The target is the medium-chain acyl-CoA ligase ACSF2, mitochondrial-like, from Amphiura filiformis, possibly a single domain of it.

Target sequence: MMDQAGFLTIKGRKKANILKEGVNLIPAELESVLYKHSKVHAAMVVGLPDERVGEEICACIRVDKTASPTEDEIREFCRGKVHTLLIPKYILFLDEFPTTTTGKFSLMEVTRIAKEKFNVE

Starting antibody Fv, with heavy (HC) and light (LC) chains each numbered sequentially: VH: EVQLVQSGAEVKKPGESLKISCKGSGYTFTNYYISWVRQMPGKGLEWMGFIDPYDSKTNYAPSFQGQVTISADKSISTAYLQWSSLKASDTAMYYCARMKDRGYDTILDSWGQGTLVTVSS VL: DIQMTQSPSSLSASVGDRVTITCRASQSIDDDLAWYQQKPGKAPKLLIYAADSLESGVPSRFSGSGSGTDFTLTISSLQPEDFATYYCQQDGEGPATFGQGTKVEIK

Predicted starting complex, target first:
């Protein structure tokens, strides 16, 4: 990945990248957009296995139960702000994200919850 | 502009209690963890722990567990660090800082100006 | 806990010099490493995250490299405002830990 002024200056963590339709997608690009939504209190974007495209996009979103957005509201908010392939097929709303023993969000456990919820794999 | 503004310097005696503050502005306070970092005179940086201001869940570095209390009041966008009984060895500069990846990791992208705490008999 | 060892602990350099600071982790941390600059009496400032990613607003003379256990911060042409102490920080599974610092002084 080349990083020159004005050329793809934002990088996500390498371990979190998602390969969809042969394209290496950076979850942080979608997460950054999601955090701009007034009803989104945290976001973690994970890849879920998909037979057709390799991996699909799941947006895991922490919300306040009393002011939860709809899935369509989230997808529409993202249109035109991220790569079309990053528009999430799956959206998982959570009150709390699972954490590691150090209290950081657990990518592995969020992915496990999303797989169970959407019955994928 | 993201800003973290800390309360002013404190001069205390051993055994006294203390609560110092860190007020965030220029961003959605509840979307980012806040860490506290200690720097003893002439020494390096020590990570103490963080708080998720959304639900007030905390995590402490082992050497600070039980030694300090981290808290937050999200209604006024403020995090706190407090001692129930100060020791002379608590003399240090204390920084609050915002975690860049919104709970993924402990990368600190915005720092308060610091609060000098001096504890002497 | 993962221990971070910086080298050198201090160095003297002139304006215009190329400066290299290294940081070694006690175990592999992949690219989970950040670099901070701290001037006397001031808060630290994030320079580099993810080993080689430049934080917004940081001059391009700063660059980071490395993965695994060995990491390097390079200042390609030292400026008067770069005289400071530099810290690396690992962001692995355990509690975040910092290197002991490298003080860069004017020669």
């Amino acid at each position: 990945m080349m990083d020159q002024a004005g050329f793809l200056t934002i990088k996500g963590r390498k371990k979190a990248n998602i390969l969809k339709e042969g394209v290496n997608l950076i979850p942080a690009e979608l997460e950054s957009v999601l955090y701009k939504h007034s009803k989104v209190h945290a976001a973690m974007v994970v890849g879920l296995p998909d037979e057709r495209v390799g991996e699909e996009i799941c947006a895991c979103i922490r919300v306040d139960k009393t002011a939860s957005p709809t899935e369509d509201e989230i997808r529409e908010f993202c249109r035109g702000k991220v790569h079309t392939l990053l528009i999430p097929k799956y959206i998982l709303f959570l009150d709390e994200f699972p954490t590691t023993t150090t209290g950081k969000f657990s990518l592995m456990e969020v992915t496990r919850i999303a797989k169970e919820k959407f019955n994928v794999e | 502009e993201v800003q973290l503004v800390q309360s002013g310097a404190e001069v205390k005696k051993p055994g006294e209690s203390l609560k110092i503050s860190c007020k965030g502005s220029g961003y959605t306070f509840t979307n980012y963890y806040i860490s506290w970092v200690r720097q003893m005179p002439g020494k390096g940086l020590e990570w103490m722990g963080f708080i998720d201001p959304y639900d007030s869940k905390t995590n402490y570095a082992p050497s600070f567990q039980g030694q300090v209390t981290i808290s937050a009041d999200k209604s006024i966008s403020t995090a706190y660090l407090q001692w129930s009984s100060l020791k002379a060895s608590d003399t240090a500069m204390y920084y609050c800082a915002r975690m860049k990846d919104r709970g993924y990791d402990t990368i600190l992208d915005s720092w308060g100006q610091g609060t000098l705490v001096t504890v002497s008999s | 806990d993962i221990q971070m060892t910086q080298s050198p602990s201090s160095l003297s350099a002139s304006v215009g010099d190329r400066v290299t600071i290294t940081c070694r982790a006690s175990q592999s941390i992949d690219d989970d490493l950040a670099w901070y600059q701290q001037k006397p009496g001031k808060a630290p400032k994030l320079l580099i995250y993810a080993a080689d990613s430049l934080e917004s607003g940081v001059p391009s003379r700063f660059s980071g490299s490395g993965s695994g256990t060995d990491f390097t911060l390079t200042i390609s042409s030292l400026q008067p405002e770069d005289f400071a102490t530099y810290y690396c920080q690992q962001d692995g599974e355990g509690p975040a830990t910092f290197g002991q610092g490298t003080k860069v002084e004017i020669k």

All structures and binding outcomes here come from computation, and none has been measured.

## Trial 1: LC Y49P

Q: LC Y49 is a framework residue with no steady target contact. Does Y49P improve predicted recognition of the target?

A: No, predicted recognition worsens, and the starting design remains the baseline. The model cannot place the mutant confidently. Proline may distort the framework next to CDR-L2, or the tyrosine ring may be needed to support nearby loops.

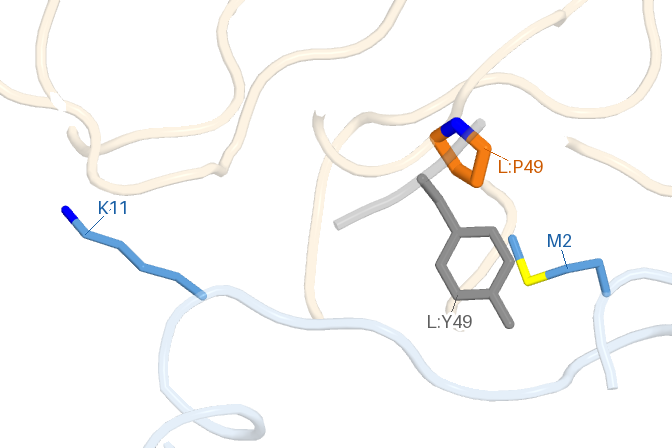
LC Y49P near target M2 and K11, with the old side chain in gray, the new one in orange and target residues in blue. Dashes in these pictures mark polar contacts in a single prediction; the text follows the consensus of the predictions, so the two can differ.

## Trial 2: HC I107L

Q: HC I107, in CDR-H3, has no lasting contact with the target. Before I order I107L, does it hurt predicted binding?

A: Yes, predicted binding suffers, so it is dropped. No reliable pose emerges, and contacts cannot explain the loss. Isoleucine's branching near the backbone may help shape the loop.

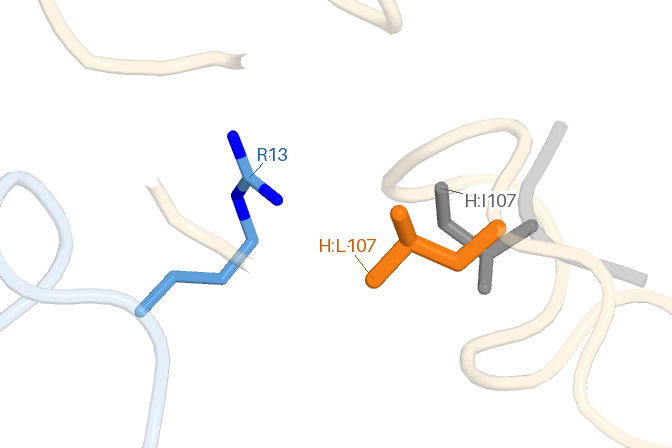
HC I107L near target R13.

## Trial 3: HC D52F/D105Y

Q: HC D52 in CDR-H2 forms a salt bridge with target R62, and HC D105 in CDR-H3 forms one with target R13. Briefly: D52F/D105Y and binding?

A: The pair impairs predicted binding and is not kept. The complex cannot be modelled with confidence. Aromatic rings probably cannot replace the charge pairing with these arginines, though neither mutation can be blamed individually.

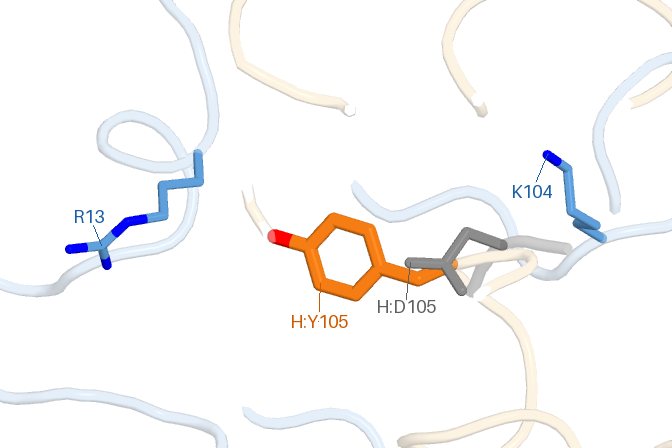
HC D105Y near target R13 and K104.

## Trial 4: LC Y49S

Q: Framework residue LC Y49 sits without steady target contact. Could you check whether Y49S gives the target a stronger predicted partner than the baseline?

A: No, a weaker one is predicted, again without a trustworthy pose, and the baseline stands. Since serine and proline both do worse, the likely common cause is loss of the tyrosine ring's structural support.

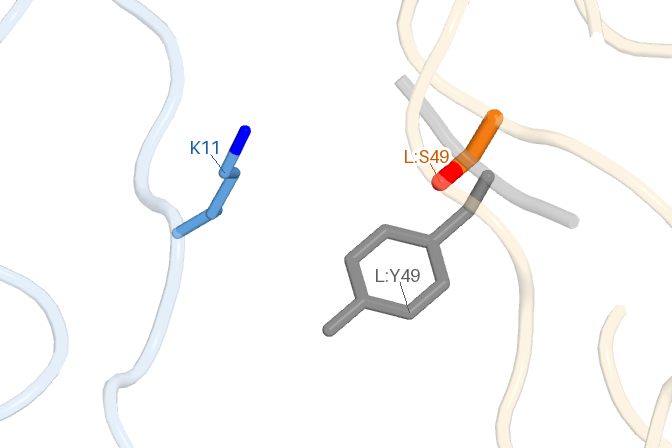
LC Y49S near target K11.

## Trial 5: HC R102P

Q: HC R102, in CDR-H3, rests against target Y35. Does R102P confer better predicted recognition?

A: Yes, predicted recognition improves, and this becomes the baseline. Proline still lies against Y35, but the pose shifts. HC Y104 gains a backbone hydrogen bond to target R13 and contact with target L107, while losing its packing against target E31. LC D30 reaches target K11, and HC N59 loses its hold on target T101 and G103. Proline probably favors a useful bend in the loop.

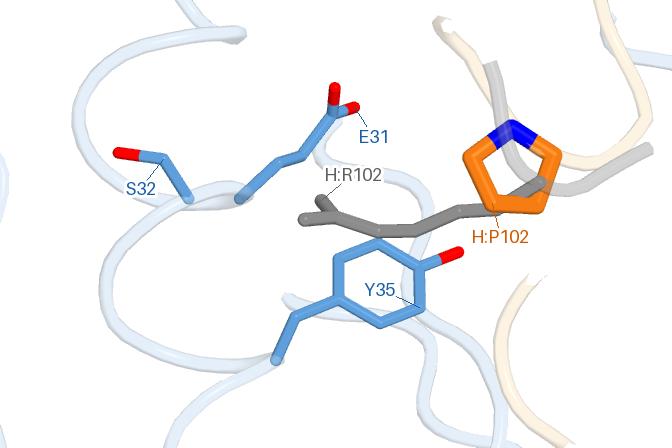
HC R102P with target E31, S32 and Y35.

## Trial 6: HC Y33F

Q: In the baseline, HC Y33 of CDR-H1 packs against target F105 and hydrogen-bonds to the backbone of target G103. Before Y33F goes on the order sheet, is it expected to hurt binding?

A: No, it actually helps in the prediction and joins the baseline. The ring keeps its contact with F105, while the hydrogen bond goes with the hydroxyl. LC D32 and D91 gain contacts with target R13, and LC D31 loses its salt bridge to target K14. A purely nonpolar ring may suit this spot because a partly buried hydroxyl is costly to strip of water.

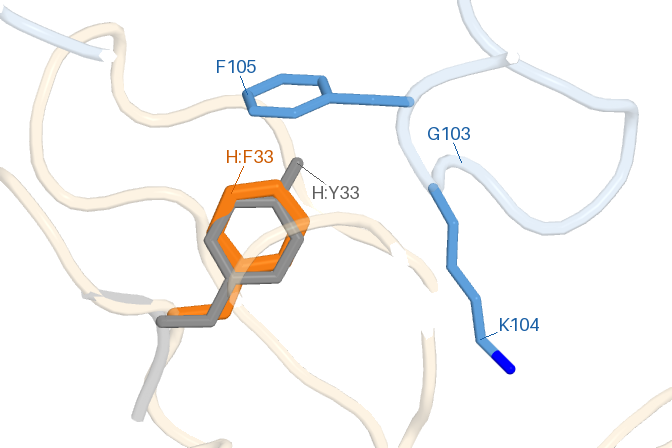
HC Y33F with target G103, K104 and F105.

## Trial 7: HC N31M/M99E

Q: HC N31 in CDR-H1 touches target Y35 and hydrogen-bonds to its backbone, while HC M99 in CDR-H3 has no steady target contact. In short, what does N31M/M99E do to binding?

A: It improves predicted binding, and both mutations enter the baseline. M31 spreads across target Y35, V40, H41 and A42, and E99 forms a salt bridge with target K104. The pose shifts, adding hydrogen bonds from HC T30 to target H41 and from HC Y54 to the target V63 backbone, while LC D32 leaves target R13. Broader nonpolar packing and the new charge pair could each contribute, and this trial cannot separate them.

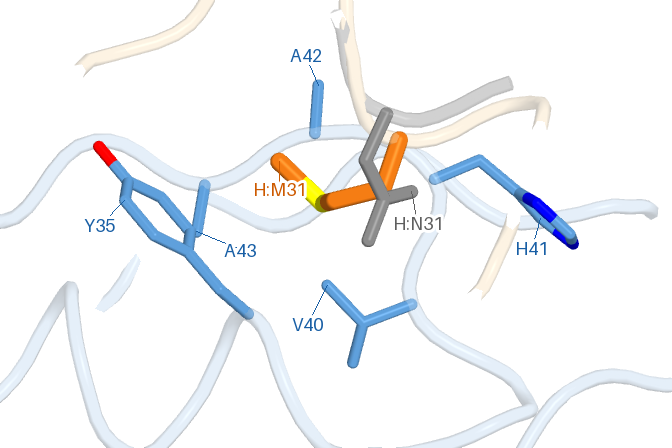
HC N31M with target Y35, V40, H41, A42 and A43.

## Trial 8: HC Y54E

Q: HC Y54, in CDR-H2, lies against target H41 and R62 and hydrogen-bonds to the target V63 backbone. If you have time, could you check whether Y54E makes a stronger predicted partner?

A: No, a far weaker one is predicted, so tyrosine stays. Glutamate touches and hydrogen-bonds to H41, but the R62 and V63 contacts vanish. The pose shifts, and HC T30 and M31 lose contact with H41. The site seems to need a broad ring more than another acid beside HC D52 and D55.

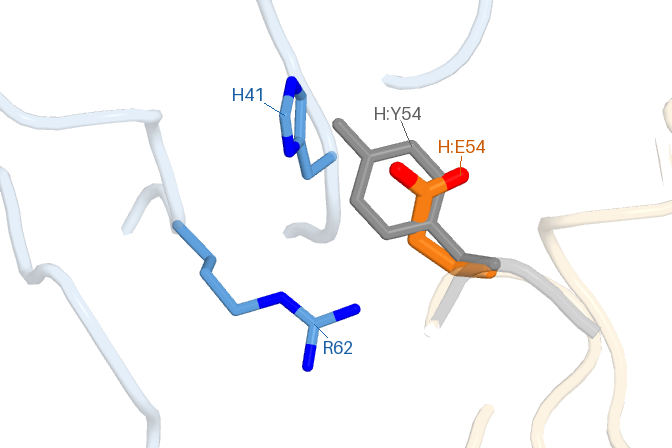
HC Y54E with target H41 and R62, the old binder laid onto the new pose.

## Trial 9: LC D31V

Q: LC D31, in CDR-L1, forms a salt bridge with target K14 in the current baseline. Does D31V improve modelled recognition?

A: No, modelled recognition is about the same, and the baseline stays. Valine only grazes K14, and HC D105 gains a backbone hydrogen bond to target K104. The lost bridge may matter little because neighboring LC D32 also pairs with K14 in the baseline.

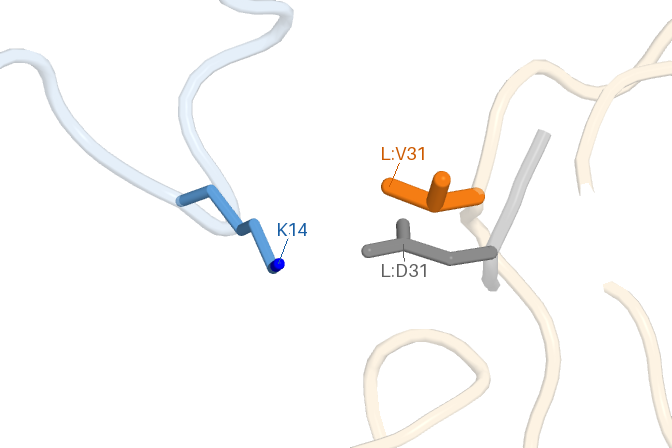
LC D31V with target K14.

## Trial 10: HC P102T

Q: HC P102 sits against target Y35. Before I order P102T, tell me: does it harm predicted binding?

A: Yes, predicted binding suffers badly, so proline stays. Threonine still touches Y35, but HC Y54 loses its bond to target V63 and HC Y104 its packing against target E31. Arginine, threonine and proline all reach Y35, so the difference probably lies in loop shape.

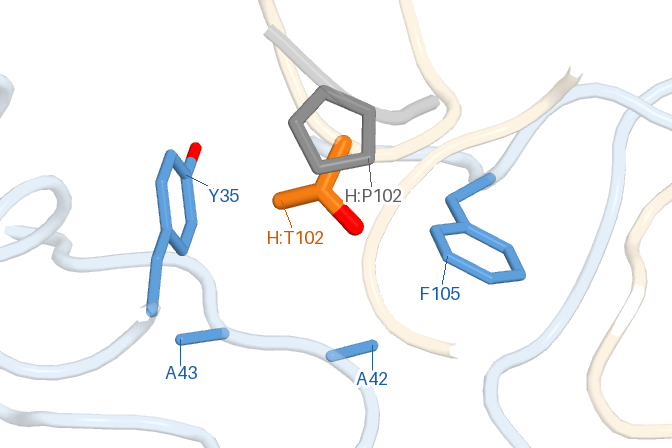
HC P102T with target Y35, A42, A43 and F105.

## Trial 11: HC K100T/Y104E

Q: In CDR-H3, HC K100 just brushes target Y35. HC Y104 packs against target K15, E31 and M44, and hydrogen-bonds to E31 and, through its backbone, to target R13. Briefly: K100T/Y104E and binding?

A: Predicted binding is impaired, and the pair is dropped. T100 contacts target K11, which also gains a salt bridge from HC D109. E104 keeps M44 and pairs with K15, but sits near the like-charged E31. HC T30 and Y54 lose hydrogen bonds. Repulsion and loss of the ring may outweigh the gains, although T100 could share the blame.

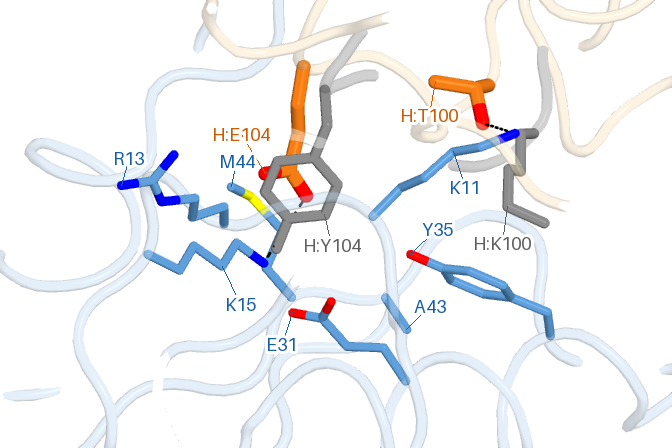
HC K100T/Y104E with target residues including K11, K15, E31 and M44.

## Trial 12: LC D91P

Q: LC D91, in CDR-L3, now makes only glancing contact with target R13. Could you check whether D91P yields a stronger predicted partner?

A: No, a roughly equivalent one is predicted, and the baseline is unchanged. Proline has no steady target contact, while HC Y104 gains a hydrogen bond to target K15. The aspartate's original salt bridges to target R13 and K104 are already gone, so there is probably little to lose.

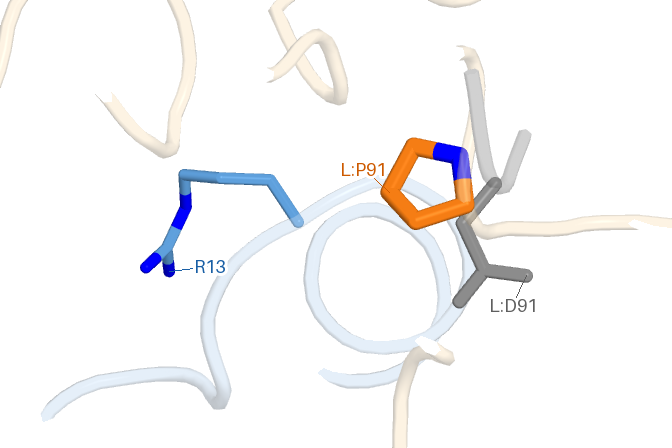
LC D91P near target R13.

## Trial 13: HC G103I

Q: HC G103, in CDR-H3, makes a backbone-to-backbone hydrogen bond with target F105. Does G103I confer improved recognition in the model?

A: No, modelled recognition worsens sharply, and glycine stays. Isoleucine packs against target M44 and F105, but the backbone bond is lost, along with HC P102's contact with target Y35 and hydrogen bonds from HC T30 and Y54. A side chain here may prevent the two backbones from approaching closely.

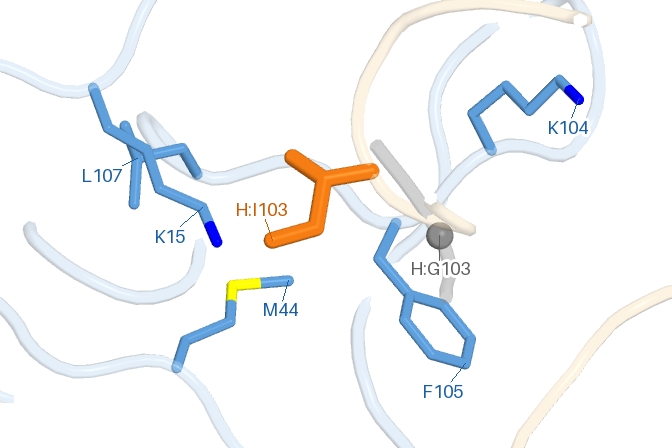
HC G103I with target K15, M44, K104, F105 and L107.

## Trial 14: HC G103A

Q: HC G103 bonds to the target F105 backbone. Before I put G103A on the order sheet, is binding expected to suffer?

A: Yes, predicted binding falls steeply, so the baseline holds. Alanine only skims target R13, M44 and F105. The backbone bond disappears again, and HC Y104 lets go of target E31. If even a methyl group is too much, the position probably needs glycine's small size or its unusual backbone angles.

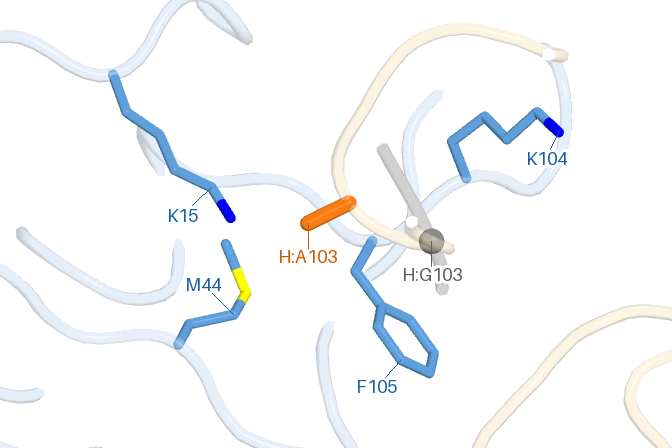
HC G103A with target K15, M44, K104 and F105.

## Trial 15: HC E99M/P102G

Q: HC E99 forms a salt bridge with target K104, and HC P102 leans on target Y35. In brief, how does E99M/P102G affect binding?

A: It has essentially no predicted effect and is not adopted. M99 makes no steady contact, G102 hardly reaches Y35, and HC Y104 trades target E31 for target L107. Glycine may allow the bend that proline favors and that arginine and threonine suit less well. The E99 bridge looks dispensable here, though the mutations could offset each other.

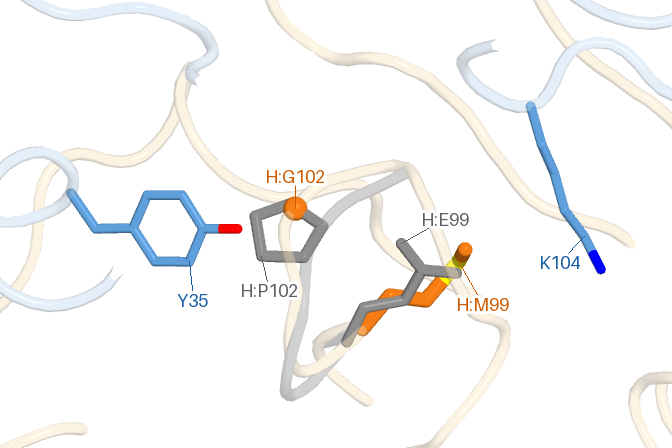
HC E99M/P102G with target Y35 and K104.

## What the target wants

The best design comes from trial 7 and carries HC N31M/Y33F/M99E/R102P. It is predicted to bind far better than the start, with a confidently modelled interface.

Final sequence: VH: EVQLVQSGAEVKKPGESLKISCKGSGYTFTMYFISWVRQMPGKGLEWMGFIDPYDSKTNYAPSFQGQVTISADKSISTAYLQWSSLKASDTAMYYCAREKDPGYDTILDSWGQGTLVTVSS VL: DIQMTQSPSSLSASVGDRVTITCRASQSIDDDLAWYQQKPGKAPKLLIYAADSLESGVPSRFSGSGSGTDFTLTISSLQPEDFATYYCQQDGEGPATFGQGTKVEIK

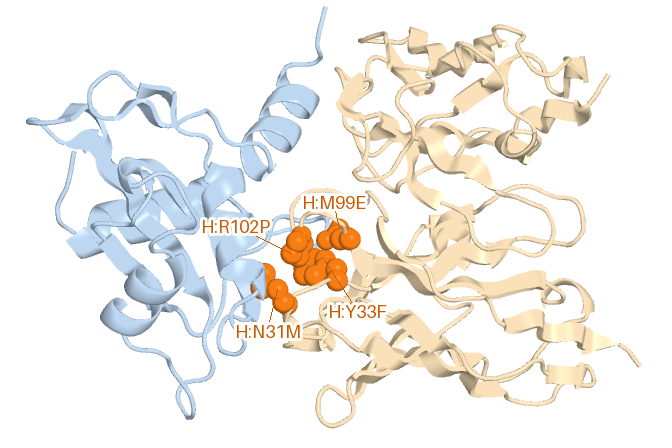
The whole final complex, with the target in pale blue, the binder in pale orange and side chains that differ from the start as orange spheres.

The predictions favor an interface carried mainly by the heavy chain. Its clearest needs are glycine at HC 103, bonding to the target F105 backbone, a turn-friendly residue such as proline at HC 102, and tyrosine at HC 54 against target H41 and R62. Phenylalanine is preferred to tyrosine at HC 33, beside target F105.

Paired mutations give less certain support to methionine at HC 31, over target Y35 and V40 to A42, and tyrosine at HC 104, against target K15, E31 and M44. They also favor keeping the aspartates at HC 52 and 105, which face target R62 and R13 in the starting design. The acids at LC 31, LC 91 and possibly HC 99 appear replaceable.

The predictions argue against alanine or isoleucine at HC 103, threonine at HC 102, and trading interface tyrosines for glutamate. They also favor leaving LC Y49 and HC I107 alone, since residues without steady target contact may still hold the binding loops in shape.